User: This nanobody is a starting design against EthD, the ethyl tert-butyl ether degradation protein from Actinomycetes.

Target: MYRLTVLYPPPADPDHFREYYVNTHLPLAAKLPGLRAMRYSLDVRAAGGGDSPYFAIFEGDFDSQDAMIAALSSDEGKAVNADVANYATGGAQVIHYAPVAGT

Starting design: QVQLVESGGGMVQPGGSLRLSCAASGFTFDIYVDSWVRRAPGKGPEWVSTIIGSEGTTYYADSVKGRFTISRDNAKNTLYLQMNSLKPEDTALYYCARRVILFFGPEPLEYWGQGTQVTVSS

Structure prediction before any mutation:
């Protein structure tokens, strides 16, 4: 199992982000080939109670790193990538990793 | 400045072998999808092979399966195409292409080399 995580710093227009992300972007992301599961939050908080460096988080699960790359290379992946600029004015930080089960 | 430079082309008899190389330089991204594409005289571009990811998953056009092998040496930033059992119909200008996977780029970042000529003649 391989995980793609996107961290969104605060955007210029948070209300637009919330509306657009849920109604337009996430339906596009759901079409990614090989995406096994996805999760997100629009309520990301810093543990210290100050301003969070991130406004939102997305997680998507794939069978392998190569499955993730194939998804990103697809027409659906290109559409998702092109759409990010429509809401993520604070940028998007992408990381990817193979989670290890906690014990 | 990013650059892709192919080499290893030449003239060979049918049934012969060649190994093409594509040296990549100046790339600072994380994820690359690398391909070989060929253009025969008077024809449009034809996809040959693709290699993706750290696991090295490979894909081939039906016309080259079993004869060609794509590989990549990440330490040397070099893409290879081993071509065996060459046929006259493999005669073409062979390009390497690299696509960079971005989540918020303005347009798809795709880079091409200048090509290396392969001529298979009896």
């Amino acid at each position: 199992m391989y995980r793609l995580t996107v961290l969104y710093p605060p955007p210029a227009d948070p209300d637009h982000f919330r509306e657009y992300y849920v109604n337009t972007h996430l339906p596009l992301a759901a079409k990614l080939p090989g995406l096994r599961a996805m999760r997100y939050s629009l309520d990301v908080r810093a543990a210290g109670g100050g301003d969070s460096p991130y406004f939102a988080i997305f997680e998507g699960d794939f069978d392998s790193q190569d499955a993730m790359i194939a998804a990103l290379s697809s027409d659906e992946g290109k559409a998702v990538n092109a759409d990010v600029a429509n809401y993520a004015t604070g940028g998007a930080q992408v990381i990817h990793y193979a989670p290890v089960a906690g014990t | 400045q990013v650059q892709l430079v192919e080499s290893g082309g030449g003239m060979v008899q049918p049934g012969g072998s060649l190994r093409l190389s594509c040296a990549a330089s100046g790339f600072t991204f994380d994820i690359y999808v690398d391909s070989w594409v060929r253009r025969a005289p008077g024809k449009g571009p034809e996809w040959v092979s693709t290699i993706i990811g750290s696991e090295g998953t490979t894909y081939y056009a039906d016309s080259v399966k079993g004869r060609f092998t794509i590989s990549r040496d990440n330490a040397k930033n070099t893409l290879y195409l081993q071509m065996n059992s060459l046929k006259p119909e493999d005669t073409a200008l062979y390009y390497c292409a690299r696509r960079v996977i971005l989540f918020f780029g303005p347009e798809p970042l795709e880079y091409w080399g200048q090509g290396t000529q392969v001529t298979v003649s009896s």

How does it sit on the target?

Model: It has no reliably predicted placement. All structures and binding outcomes here are computed predictions, with nothing measured.

User: What does R99K, in the binder's CDR3 loop, do?

Model: R99K ranks worse than the start. The swap keeps the positive charge, and neither design settles into a clear pose, so contacts cannot explain the difference.

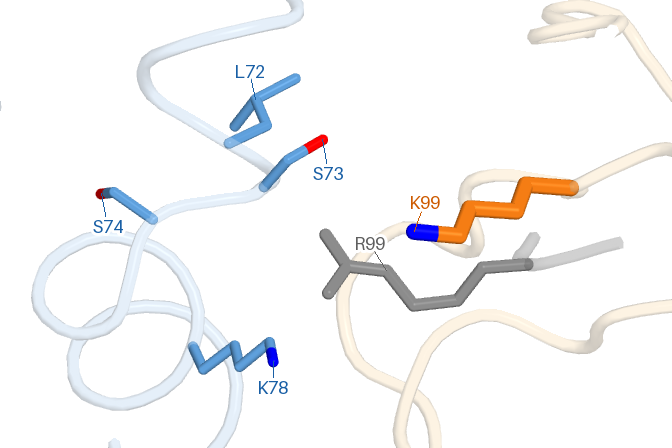
R99K is shown with the old side chain in gray, the new one in orange, and target L72, S73, S74 and K78 in blue. Each close-up shows one of several predicted models, with close polar atoms joined by dashes; the text follows the consensus of the predictions, so the two can differ.

User: And S54E/F104Y, in CDR2 and CDR3?

Model: S54E/F104Y is a poorer predicted binder than the start. It adds an acid and a ring hydroxyl, but the placement stays uncertain and neither swap can be singled out.

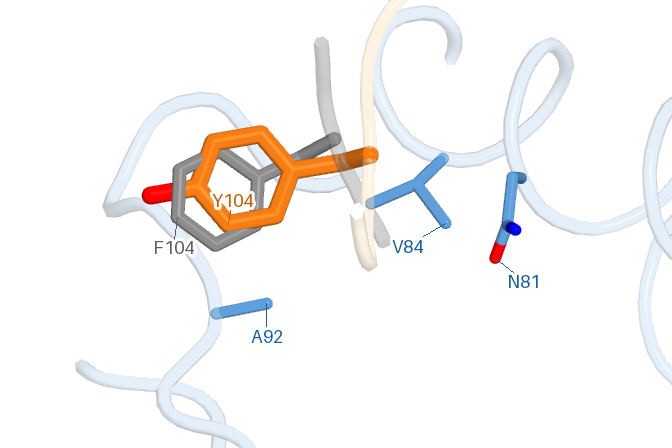
F104Y is shown with target N81, V84 and A92.

User: What about reversing the charge with R99E?

Model: R99E ranks better and becomes the best design so far. A defined pose emerges, with binder E99 forming a salt bridge to K78 on a target helix. Arginine and lysine would probably both repel K78, whereas glutamate complements it.

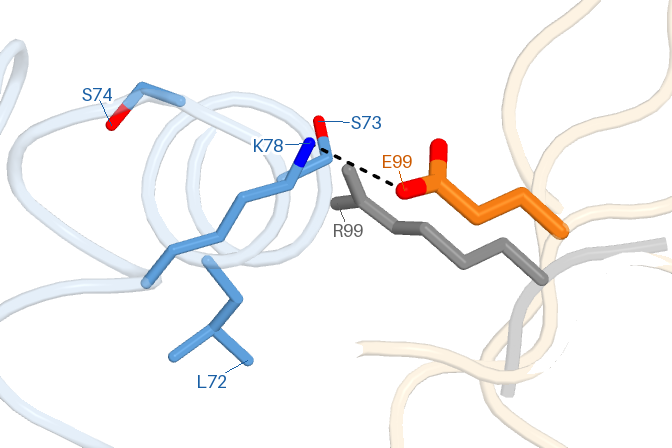
R99E is shown with target L72, S73, S74 and K78.

User: What happens on adding I101L/F103D in CDR3?

Model: I101L/F103D is predicted to bind more tightly, and both swaps carry forward. Binder I101 rested against target S73, while leucine reaches L72 too. Position 103 trades hydrophobic contact with target L72 and V94 for hydrogen bonds to N81, including through the backbone. Binder L102 takes over L72 and V94, though binder E55 loses a hydrogen bond to target Q65. The loop seems to gain polar anchoring while keeping that nonpolar patch covered.

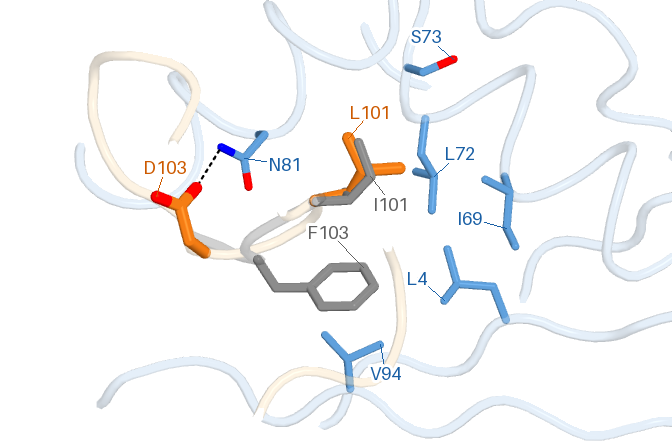
I101L and F103D are shown with target L72, S73, N81 and V94.

User: How does I31L/S54E, in CDR1 and CDR2, fare?

Model: I31L/S54E is expected to be a much stronger binder and is now the best design so far. Binder I31 touched only target H96, while leucine also meets helical M68 and I69. Binder S54 hydrogen-bonded to target Q65, whereas E54 lies against it and makes backbone hydrogen bonds with Q65 and D66. Broader hydrophobic contact, a better seated CDR2, or both could explain the gain.

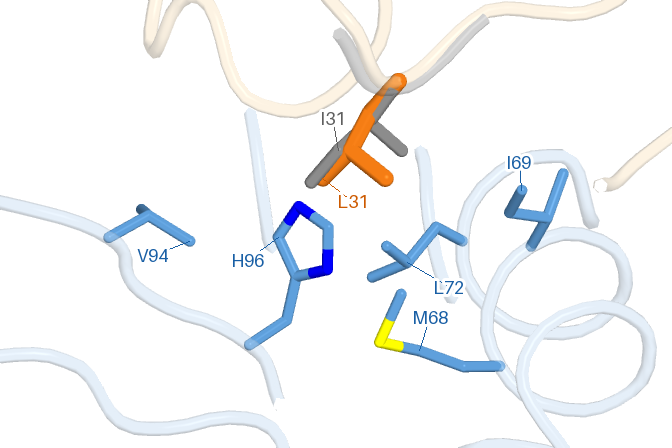
I31L is shown with target M68, I69 and H96.

User: What does L101W do?

Model: L101W ranks far worse, so leucine stays. Binder L101 nestles against target I69, L72 and S73, but with tryptophan the nanobody has no dependable pose. The double ring is probably too bulky for this spot on the helix.

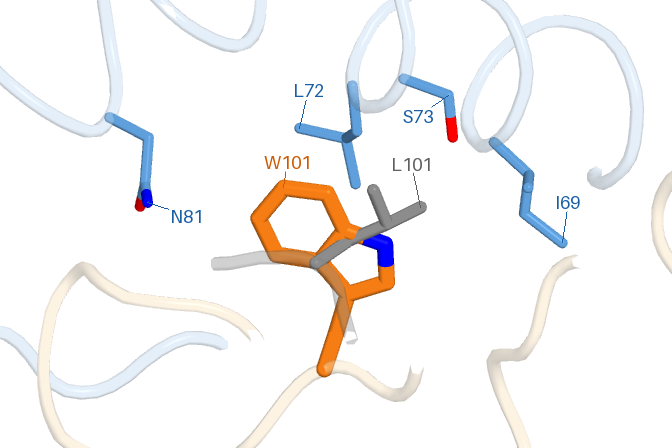
L101W is shown with target I69, L72, S73 and N81.

User: And L101P/D103S?

Model: The predicted effect of L101P/D103S is negative. Proline keeps target L72 but loses I69 and S73, while serine preserves aspartate's hydrogen bonding to target N81. Reduced packing is a plausible cause, although the swaps are not separated.

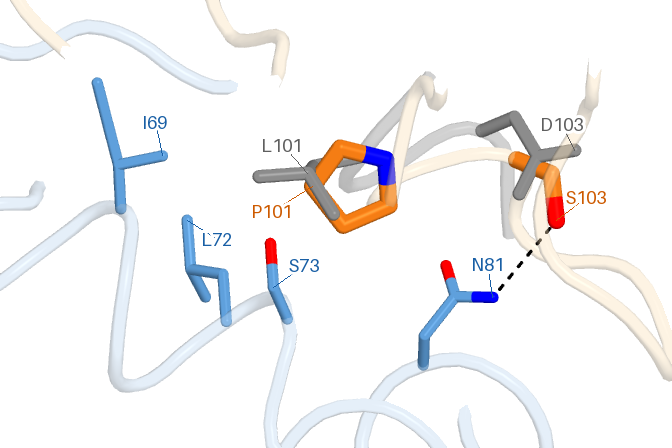
L101P and D103S are shown with target I69, L72, S73 and N81.

User: How about L101Y?

Model: L101Y is predicted to bind much more weakly. Tyrosine retains target L72 and S73 but gives up I69. Binder G105 gains a backbone hydrogen bond to target N81, and binder P108 meets target K78, without making up the loss. A large ring may shift the loop from the fit that leucine allows.

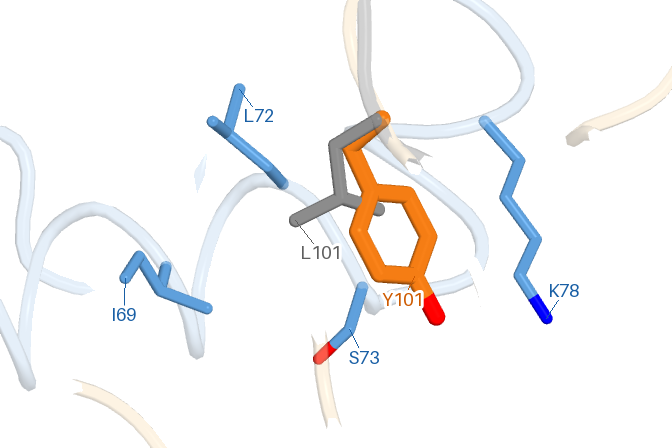
L101Y is shown with target I69, L72, S73 and K78.

User: What comes of E54D/F104G?

Model: E54D/F104G is a far poorer predicted binder. Aspartate keeps glutamate's contacts with target Q65 and D66. Binder F104, however, lay against target N81, V84, A92 and V94 and made a backbone hydrogen bond with N81, whereas glycine only grazes N81. Removing the ring likely uncovers a hydrophobic patch and loosens the loop, though E54D may contribute.

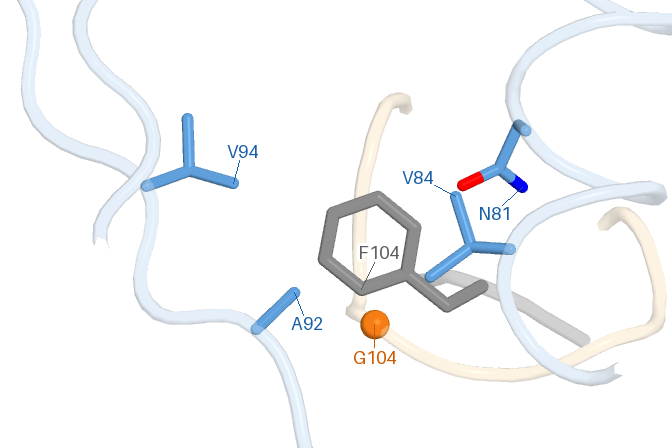
F104G is shown with target N81, V84, A92 and V94.

User: And G56Q/F104L, in CDR2 and CDR3?

Model: G56Q/F104L ranks worse. Binder position 56 keeps its backbone hydrogen bond to target D66. L104 still bonds to target N81 through the backbone and touches V84 and A92, but loses packing against N81 and V94. Binder G105 gains a backbone bond to N81. Leucine may fill the patch less fully, though a cost from replacing the flexible glycine is also possible.

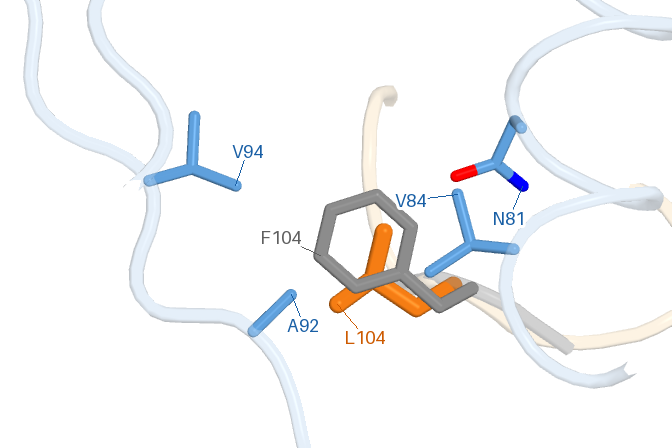
F104L is shown with target N81, V84, A92 and V94.

User: What does L31H do?

Model: L31H has a large negative predicted effect. Leucine sat against target M68, I69 and H96, and with histidine the pose becomes uncertain. A polar ring presumably suits this largely nonpolar surface poorly.

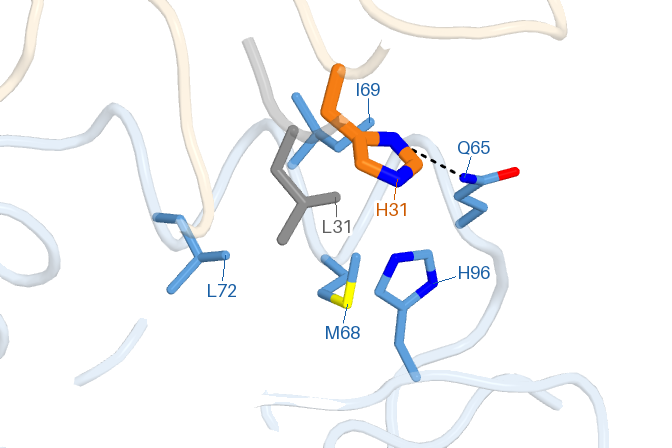
L31H is shown with target M68, I69 and H96.

User: What about L31S/L101K?

Model: L31S/L101K is expected to be a much weaker binder. The two leucines covered target M68, I69, L72, S73 and H96 between them, and this variant has no clear placement. Serine is small and polar and lysine is charged, so either could undo that packing.

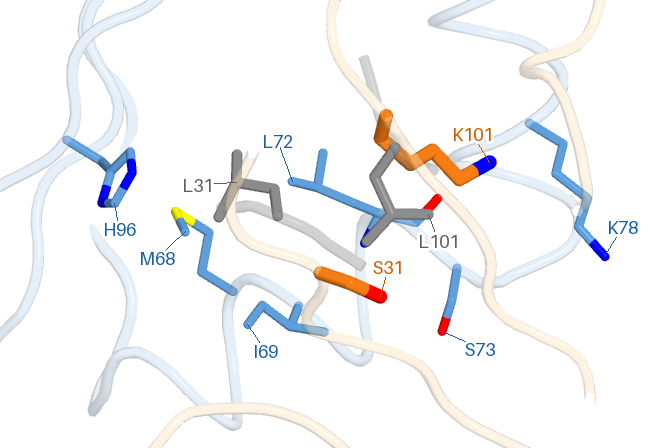
L31S and L101K are laid onto the earlier design's pose, with target M68, I69, L72, S73, K78 and H96.

User: How does F29Y, in CDR1, fare?

Model: F29Y is a better predicted binder and becomes the best design so far. Neither ring makes a consistent contact with the target, and binder L31 loses its contact with target I69. The contacts do not explain this gain.

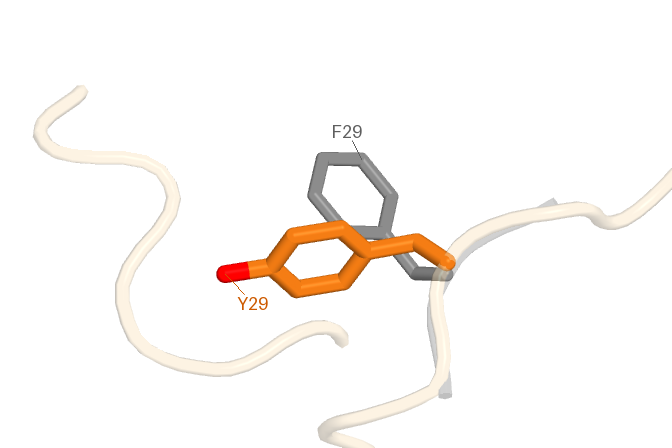
F29Y is shown with no target residue near enough to draw.

User: And L31I/E54D?

Model: L31I/E54D is predicted to bind more weakly. Binder position 31 still touches target H96, and position 54 keeps its contacts with target Q65 and D66, but binder L101 loses target I69. Different branching or a shorter acid may subtly alter how the loops sit.

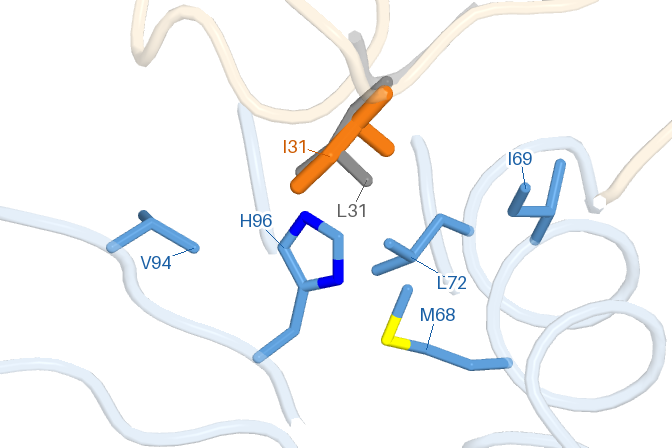
L31I is shown with target M68, I69 and H96.

User: What happens with I52V/F104Y, in CDR2 and CDR3?

Model: I52V/F104Y ranks worse. Binder I52 lies against target D66, I69 and A70, and the shorter valine misses A70. Y104 keeps phenylalanine's contacts with target N81, V84, A92 and V94. The cost could come from the lost packing or from a hydroxyl near nonpolar residues.

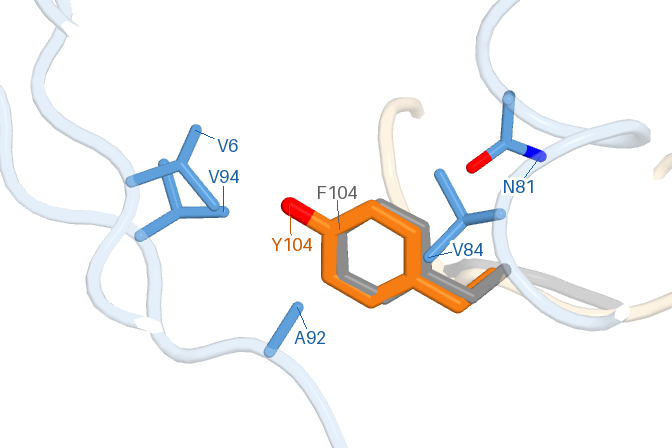
F104Y is shown with target V6, N81, V84, A92 and V94.

User: And I52Y?

Model: I52Y is a much poorer predicted binder. Tyrosine keeps target I69 and A70 but loses D66, and binder E54 no longer rests against target Q65. The larger ring may push CDR2 away from the start of the helix.

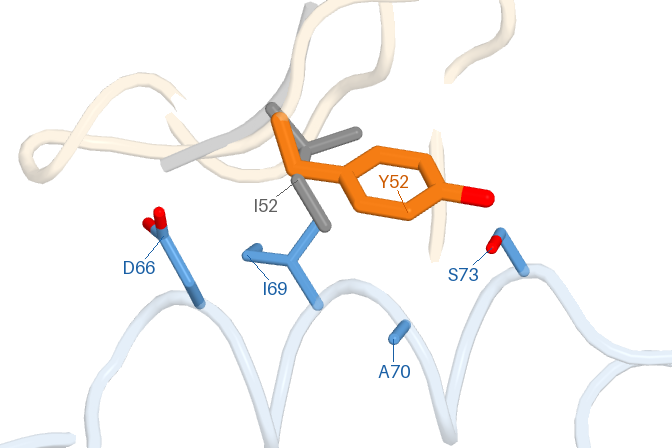
I52Y is shown with target D66, I69, A70 and S73.

User: What does L101W do now that the binder carries Y29?

Model: L101W again ranks far worse. Leucine's contacts with target I69, L72 and S73 give way to an unresolved pose, consistent with too little room for tryptophan.

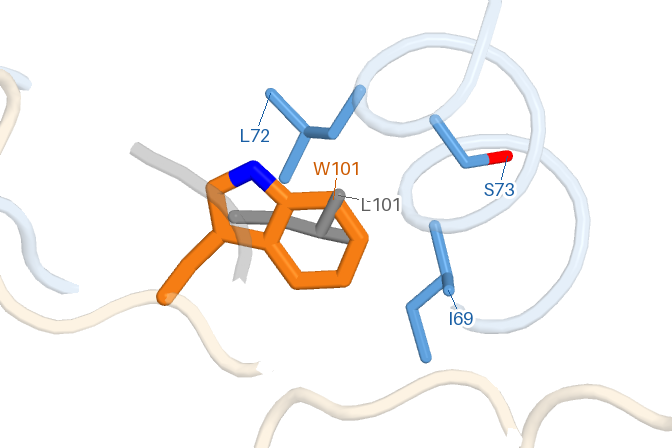
L101W is shown with target I69, L72 and S73.

User: Which design is best overall?

Model: The variant carrying F29Y/I31L/S54E/R99E/I101L/F103D, which ranks far better than the start and has a confidently predicted interface.

Final design: QVQLVESGGGMVQPGGSLRLSCAASGFTYDLYVDSWVRRAPGKGPEWVSTIIGEEGTTYYADSVKGRFTISRDNAKNTLYLQMNSLKPEDTALYYCAREVLLDFGPEPLEYWGQGTQVTVSS

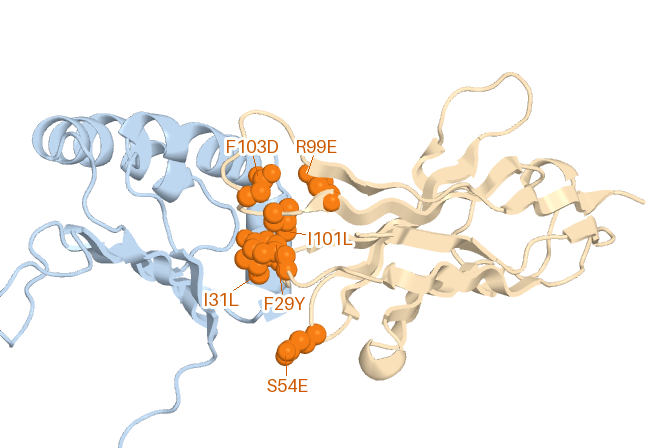
The final complex is shown with the target in pale blue, the binder in pale orange and side chains that differ from the start as orange spheres.

User: What does this target want from a binder?

Model: The predictions favor closely fitted hydrophobic side chains with polar anchors beside them. In the binder's CDR3, that means an acid at 99 facing target K78, leucine at 101 against target I69, L72 and S73, and L102 over target L4, L72 and V94. Binder D103 hydrogen-bonds to target N81, while phenylalanine at 104 covers target V84, A92 and V94.

In CDR2, they favor isoleucine at 52 against the target helix and glutamate at 54, with binder residues 54 to 57 holding target D66 through backbone hydrogen bonds. In CDR1, binder D30 and L31 meet target H96, and tyrosine is preferred at 29 for reasons that remain unclear. The preferences at 54, 103 and 104 are less certain, since they rest on paired swaps.

The predictions disfavor a positive charge at binder position 99, large aromatic rings at 52 or 101, and polar residues at 31. Shrinking 52 or 104 is probably also best avoided.